The target is a bacterial GCN5-related N-acetyltransferase.

Target sequence: MEIQMMQKGHILWDKTILFAQSCSWKAGSYLAERMKVNAFKDWERVVAAIENENIIGYCTLSEKDELSEEYEYSPFIGFVFVDEQHRGKRISEKMIQHILSYAKSIGFRTVYIMSGEQGLYEKYGFEKIGDFHTIYGTKDQLFHISL

Starting binder sequence: SKEEILEDFMEDFEKYYKMGGKEDDGQDSSPAAAQKALSLALELEFGLTLKEIVKAKKKAEREAKNDDEYIELLKKYLLEVINQ

This is the structural model for those sequences.
Amino acid sequence: MEIQMMQKGHILWDKTILFAQSCSWKAGSYLAERMKVNAFKDWERVVAAIENENIIGYCTLSEKDELSEEYEYSPFIGFVFVDEQHRGKRISEKMIQHILSYAKSIGFRTVYIMSGEQGLYEKYGFEKIGDFHTIYGTKDQLFHISL
Amino acid sequence: SKEEILEDFMEDFEKYYKMGGKEDDGQDSSPAAAQKALSLALELEFGLTLKEIVKAKKKAEREAKNDDEYIELLKKYLLEVINQ
């Protein structure tokens, strides 16, 4: 298994679009559309986990996520997905570790996650900052980790 | 049809909305994540704005007495917006 940090032009970009569009998670289709139109800044990344040349998971590093623009928290890890047959192996942790290393290399000192998961990101070393209202009309947890 | 597509979205939403945030390293299984995923799917498929979606959610929340009624009312109000 390997992890690839991608932007448009990467050899696996189109294969990752197809995977996100067809995966079991409805949010994946939205990510696929964002990739098709290259709605990413030059430093933002789509990350894929690959096993036997197949995409088995993805996530993103981006400037914004679920919070309104009045908040200045950035960057966010989002769209975390692992194929159902590959779950329970901490593949999301491995993808996140690559993102954290990349984020540090380009000058970020903190990385954020918005998630309702209980215990997962704490296990991965993140600390909860609090609960925040989202642009989707919900309340969700905000986590951070220092690089 | 639009109704059939919305029904598929609501079945998926109901599944994750009722899971209650049980740990899953494969995707966020919390109610908030279900709401986000539904919103993104509606925007992509039907072009609904966040304001329209949140309005429908709040109306359903005010009127519903339980989760099953919430899901049915939300489907009704989203379909009304889709058909406008």

All structures and outcomes here are computed, and none has been tested at the bench.

Round 1 makes S29→T in the binder's loop and L40→M in helix 2, and the pair is predicted to stabilize the complex. T29 keeps a backbone hydrogen bond to target E117 but loses the side-chain one. M40 still meets target Y30 and F79, and trades Y136 for A27. Flexible methionine may suit this aromatic patch, though neither mutation is tested alone. This design becomes the parent.

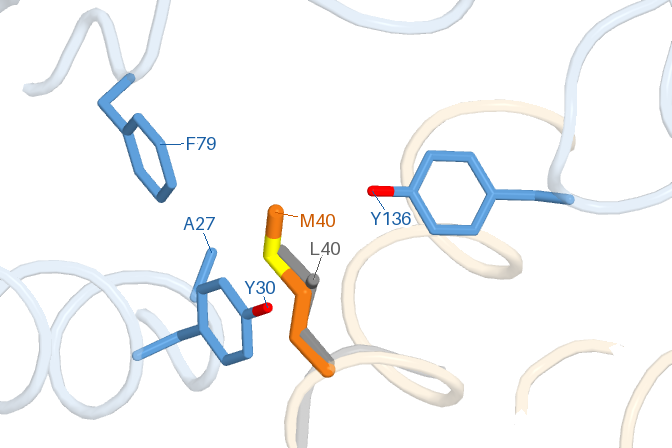
L40→M beside target A27, Y30, F79 and Y136, with the old side chain gray, the new one orange and target residues blue. Here and below, any dashes link polar atoms that lie close in one sampled model; some don't hold up in repeat predictions, and the text doesn't count them.

Round 2 combines G26→F and D28→W in the loop with A32→R in helix 2. Computed binding drops sharply. In the parent, G26 pairs its backbone with target V82, D28 hydrogen-bonds to target S115 and G116, and A32 rests against target D140. The mutant cannot be placed reliably, so its contacts are unknown, but three bulky replacements may be too much for a closely fitted segment.

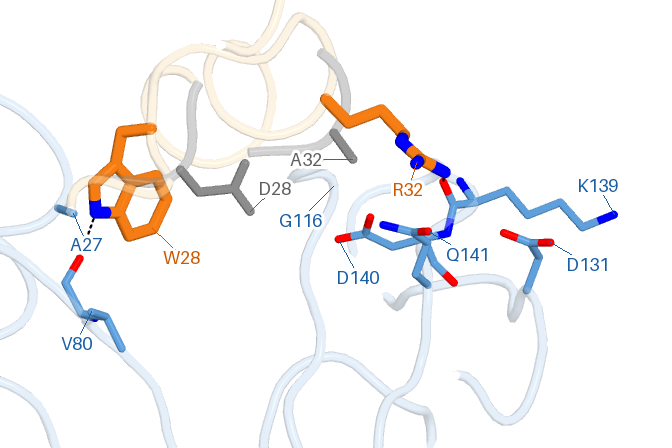
A32→R and D28→W, shown with target G116, K139 and D140.

With Q27→E in the loop and E43→D in helix 2, round 3 is predicted to destabilize the complex. E27 stays against target W25 and F81 and turns a hydrogen bond with target R87 into a salt bridge. D43, one carbon shorter than glutamate, loses its hydrogen bond to target Y30 and hardly reaches the ring. The shorter reach may cost more than the new charge pair returns.

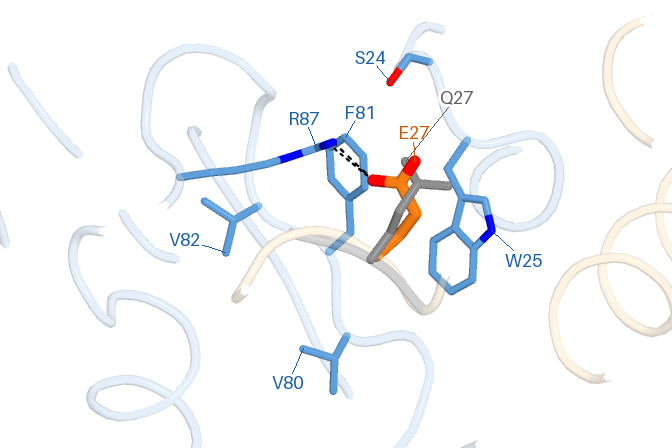
Q27→E near target W25, F81 and R87.

Round 4 tries E23→K and D28→H in the loop, along with A32→R, and computed binding falls steeply. K23 gives up contact with target L120 and a salt bridge to target K123. R32 does pair with target D140, but H28 leaves target S115 and G116 for W25, F81 and R87. The backbone bond from G26 to target V82 also goes, suggesting a displaced loop.

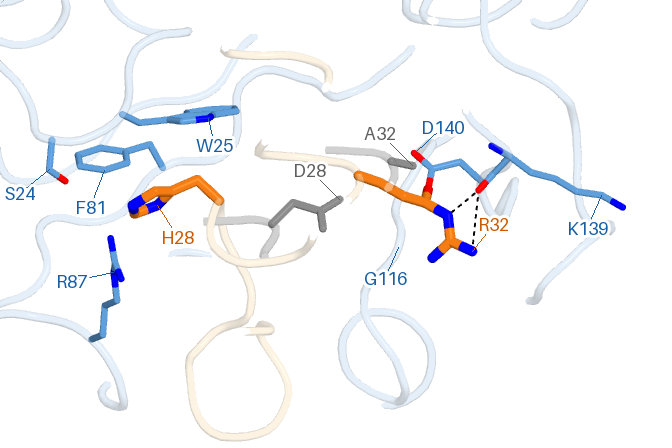
D28→H and A32→R with target W25, F81, R87, K139 and D140.

In round 5, G26→S in the loop accompanies L50→F in helix 3. Computed binding goes down. S26 keeps the backbone bond to target V82 and adds bonds to target F81 and R87, while F50 meets target I135 and Y136 as leucine did. T29 loses its bond to target E117. The contacts offer no clear explanation, although serine may restrict a loop conformation that glycine allows.

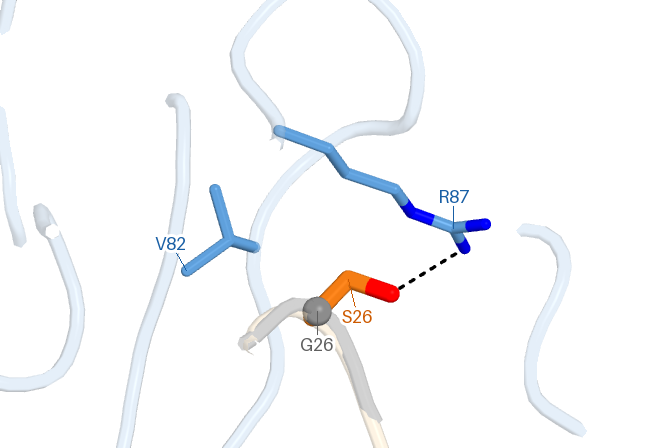
G26→S next to target V82 and R87.

Two loop mutations, G21→D and E23→S, make up round 6, and computed binding holds about level. D21 settles against target Q118. S23 exchanges the contacts with target L120 and K123 for a hydrogen bond to target E117. The salt bridge to K123 therefore seems replaceable. The parent is retained.

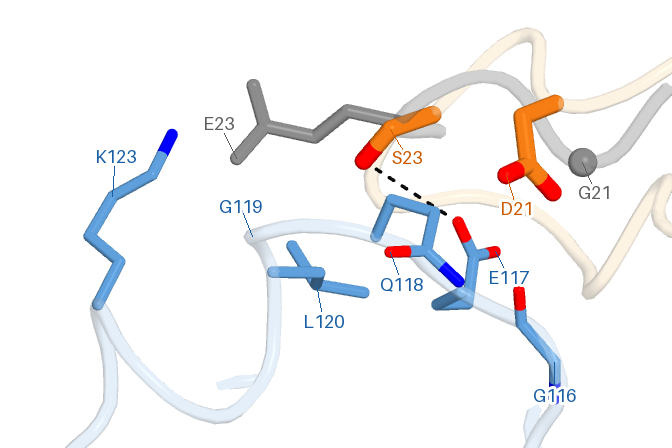
E23→S and G21→D beside target E117, Q118, L120 and K123.

Round 7 pairs E23→S with M40→F and is predicted to destabilize the complex. S23 again bonds to target E117. F40 keeps methionine's partners and adds target Y136, but nearby E43 loses its hydrogen bond to target Y30. Since S23 is tolerated in round 6, suspicion falls on the rigid ring, which may fit among the target's aromatics less comfortably than a flexible chain.

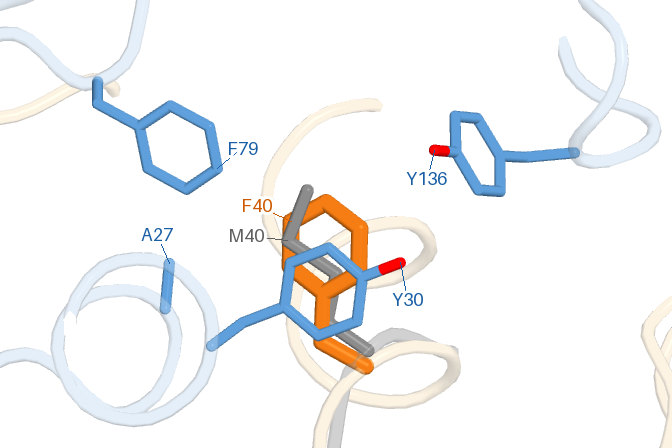
M40→F among target A27, Y30, F79 and Y136.

E23→D, Q27→E and E43→A follow in round 8, where computed binding goes down a long way. D23 leaves target L120 and K123 and only grazes E117. E27 forms a salt bridge with target R87, but lies near the like charge of target E84 and loses W25. A43 no longer reaches target Y30. As in round 3, a new salt bridge fails to make up for the accompanying changes.

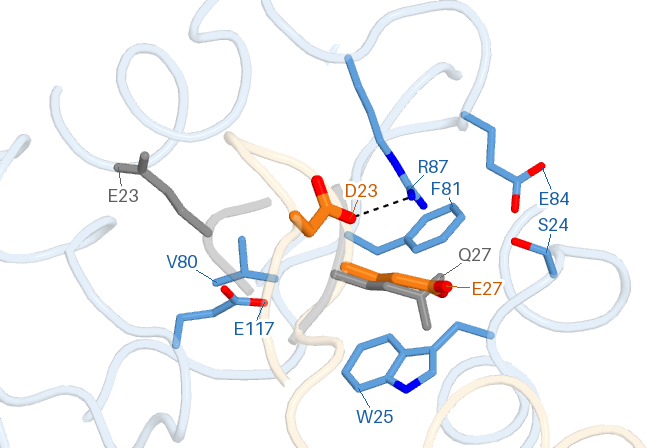
Q27→E and E23→D with target F81, E84, R87 and E117.

Round 9 introduces D25→S and D28→E in the loop and E61→I in helix 3. The set is predicted to destabilize the complex severely. D25 hydrogen-bonds to the backbone of target G88, K89 and R90, an arrangement typical of a carboxylate cupped by amide groups. Short, neutral S25 loses all these bonds, a plausible cause of the decline. E28 preserves the bonds to target S115 and G116, while I61 loses a faint contact with target G137.

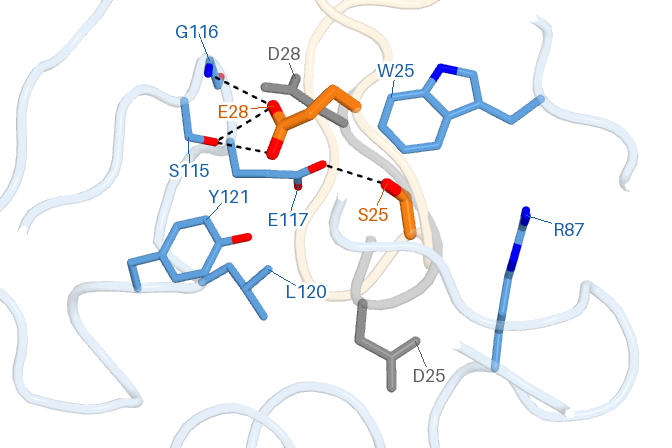
D28→E and D25→S near target R87, S115, G116 and E117.

Round 10 tests D12→N in helix 1 with E61→N, and computed binding is much lower. N12 lies against target K26 as aspartate did, N61 makes no lasting contact, and binder F9 slips off K26. Removing a negative charge beside that lysine may matter, but these small contact changes do not account for so large a fall.

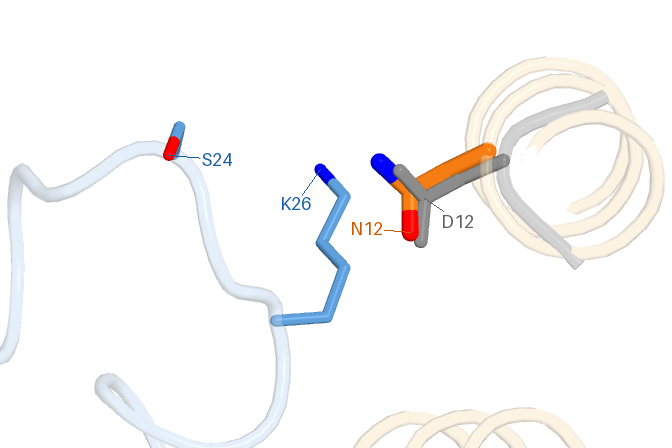
D12→N beside target S24 and K26.

For round 11 the mutations are D12→W, L44→R in helix 2 and L50→N. Computed binding declines. W12 spreads over target W25 and K26 and bonds to the S24 backbone. R44 stays against target S29 and E33 without forming a salt bridge, and neighbouring E43 loses target Y30. N50 replaces nonpolar contact with target I135 and Y136 by one hydrogen bond, probably a poor exchange on a hydrophobic surface.

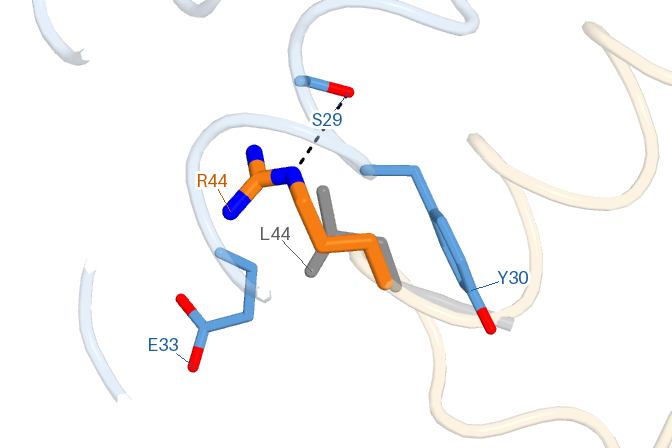
L44→R facing target S29, Y30 and E33.

Round 12 brings D24→L in the loop, with S39→A and L44→E in helix 2, and is predicted to destabilize the complex greatly. L24 forfeits a salt bridge to target R87 and a backbone bond to target E117. A39 still touches target Y136. E44 puts a negative charge beside target E33, where leucine made close contact. Both the lost attraction and the new repulsion could contribute.

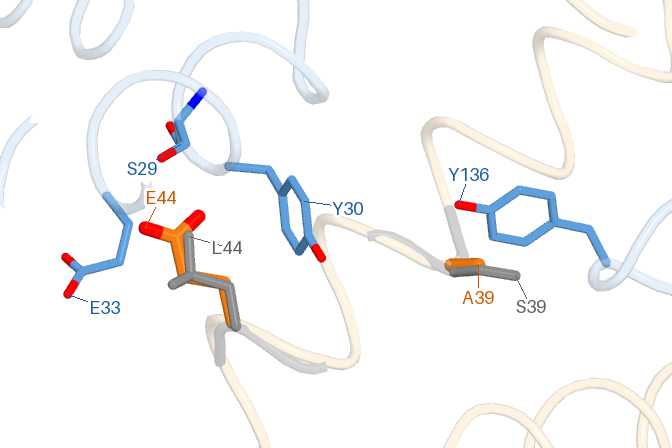
L44→E and S39→A with target S29, Y30, E33 and Y136.

A37→E and S39→W, both in helix 2, form round 13. Computed binding goes down. E37 hydrogen-bonds to target W25, which alanine only brushed, and W39 adds a bond to the backbone of target Y136. Elsewhere, the salt bridge to target K26 passes from D8 to D12, and T29 loses its bond to target E117. The larger side chains may gain their contacts by disturbing the surrounding fit.

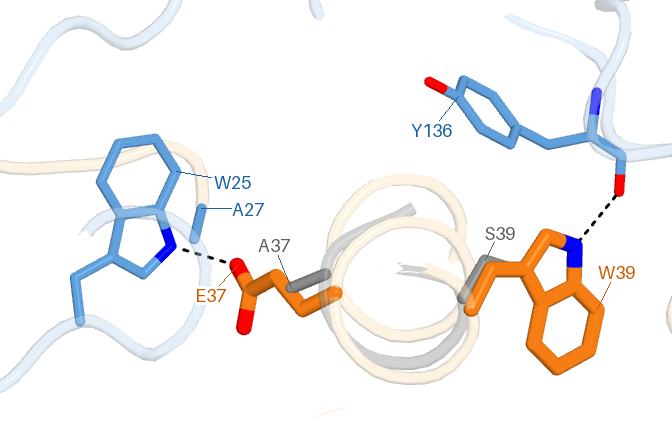
A37→E and S39→W near target W25, A27 and Y136.

Round 14 makes E23→A, E43→M and, in helix 4, L74→Q. Together they are predicted to stabilize the complex. A23 gives up target L120 and K123 but bonds through its backbone to target E117, while G21 gains a backbone bond to target Q118 and T29 a side-chain bond to E117. M43 lies against target Y30 without glutamate's hydrogen bond, suggesting that covering the ring is enough. Position 74 stays clear of the target. Credit cannot be divided, and all three mutations pass into the new parent.

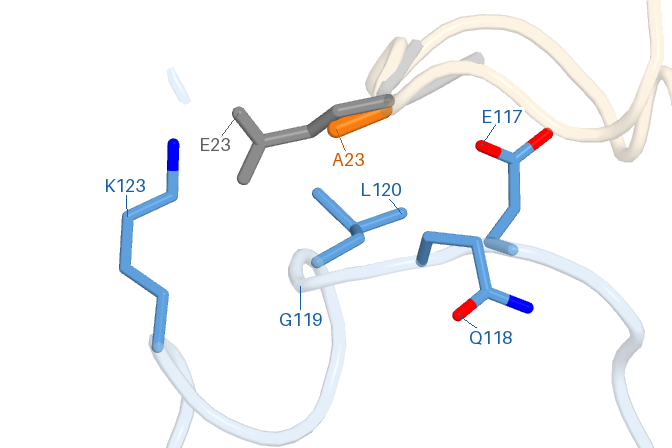
E23→A beside target E117, Q118, L120 and K123.

Round 15 alters helix 2 with K36→E, M40→V and L44→F, and computed binding falls heavily. K36 forms salt bridges with target D65 and E66, whereas E36 loses both and faces E66 with a like charge. Shorter V40 keeps target Y30 but cannot reach A27 or F79. F44 adds contact with Y30 as M43 loses it. The charge reversal and the underfilled aromatic patch are both likely costs.

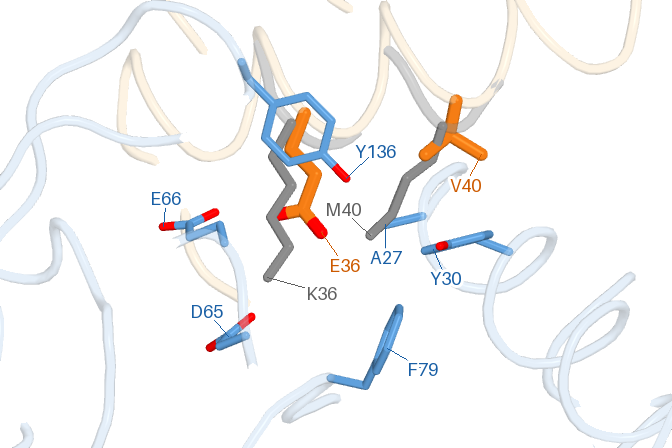
K36→E and M40→V with target A27, Y30, D65, E66 and F79.

The loop mutations K22→H and Q27→D in round 16 leave computed binding essentially unchanged. H22 engages target E117 and Q118. D27 moves from target W25 and R87 to hydrogen-bond with V80, S115 and Y121, while G26 and D28 lose their usual bonds. The loop appears to find another arrangement of similar worth, and the parent stands.

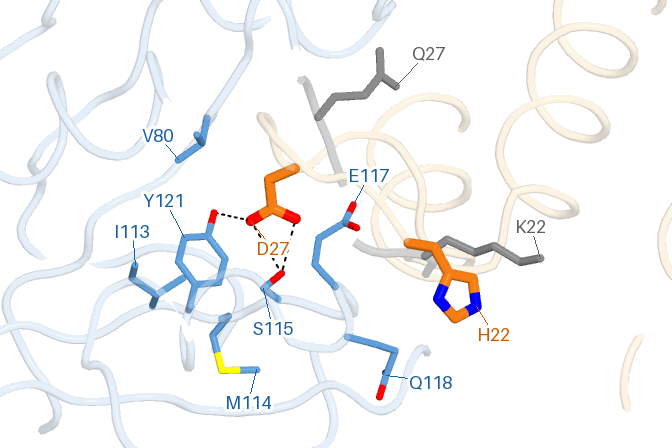
Q27→D and K22→H near target V80, S115, E117, Q118 and Y121.

Round 17 places Q27→F and T29→W in the loop, a pair predicted to destabilize the complex. F27 contacts target W25 and F81 but cannot supply glutamine's hydrogen bond to target R87. W29 loses both bonds to target E117 and makes only glancing contact. Aromatic bulk seems a poor substitute for polar bonds here.

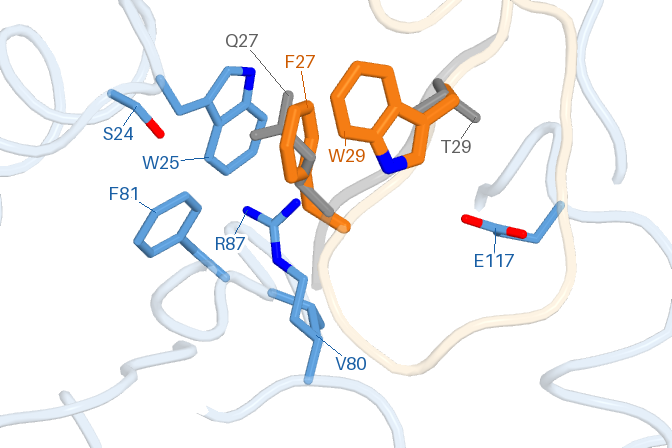
Q27→F and T29→W with target W25, F81, R87 and E117.

With K36→R, A37→E and L44→I in round 18, computed binding stays about the same. R36 keeps target Y136 but loses the salt bridges to D65 and E66. E37 meets target W25 and bonds to the K26 backbone, and I44 adds target Y30 to leucine's contacts. Either these gains offset the loss, or the salt bridges matter less than avoiding an acid at position 36. The parent is kept.

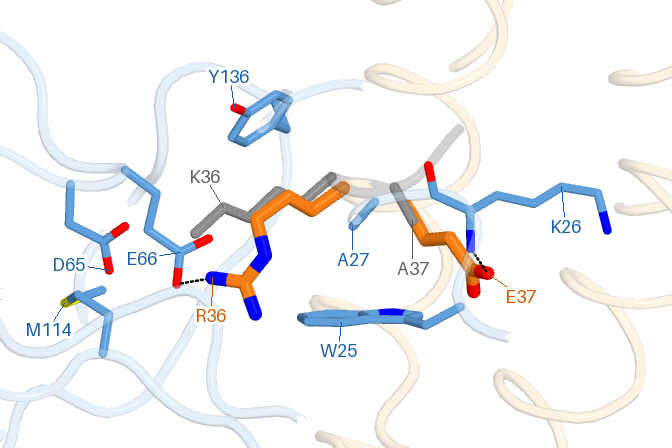
K36→R and A37→E near target W25, K26, D65, E66 and Y136.

Round 19 combines D12→E, D24→E and, in helix 3, V54→F. Computed binding is lower. E12 gains a salt bridge and a hydrogen bond with target K26. However, E24 drifts from target R87, Q27 loses its bond to that arginine, and F54 keeps target G137 but loses Y136. Loosening around R87 and Y136 may outweigh the gain.

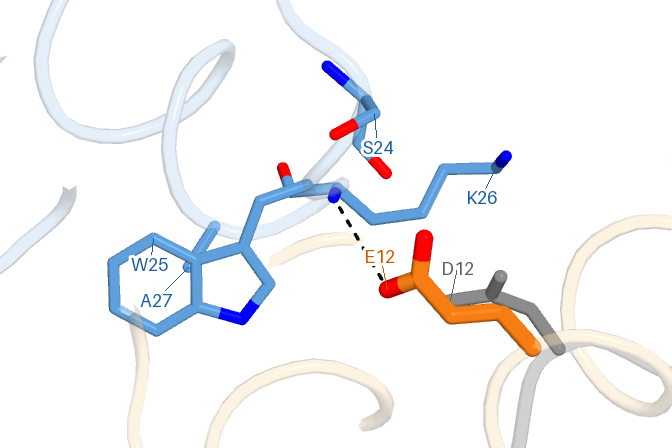
D12→E beside target S24, W25, K26 and A27.

The best design is the parent from round 14, carrying E23→A, S29→T, L40→M, E43→M and L74→Q. Its interface is modelled with confidence, and its computed binding is far above that of the start.

Final binder sequence: SKEEILEDFMEDFEKYYKMGGKADDGQDTSPAAAQKALSMALMLEFGLTLKEIVKAKKKAEREAKNDDEYIELQKKYLLEVINQ

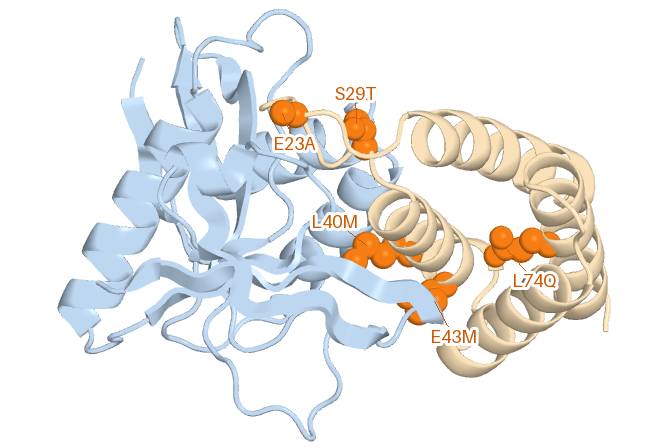
The whole final complex, with the target pale blue, the binder pale orange and side chains that differ from the start as orange spheres.

The predictions favor a binder with a compact, polar loop and a helix that covers the target's aromatic patch, although every mutation is judged in combination with others. In the loop, they favor D24 beside target R87, D25 against the target backbone from G88 to R90, G26 paired with target V82, and D28 bonded to target S115 and G116. Small residues at 23 and 29 suit the approach to target E117, and position 27 fares best with glutamine or aspartate.

On helix 2, the preference is for flexible methionines at 40 and 43 against target Y30, leucine or isoleucine at 44, and a basic residue at 36, where lysine pairs with target D65 and E66. Supporting contacts come from the acidic D8 and D12 beside target K26 and from the aliphatic L50 and V54 around target Y136. The predictions disfavor aromatic bulk in the loop, short side chains at 40 or 43, and acids at 36 or 44 facing the target's own acids. An added salt bridge or hydrogen bond is not enough to raise computed binding when the surrounding fit suffers.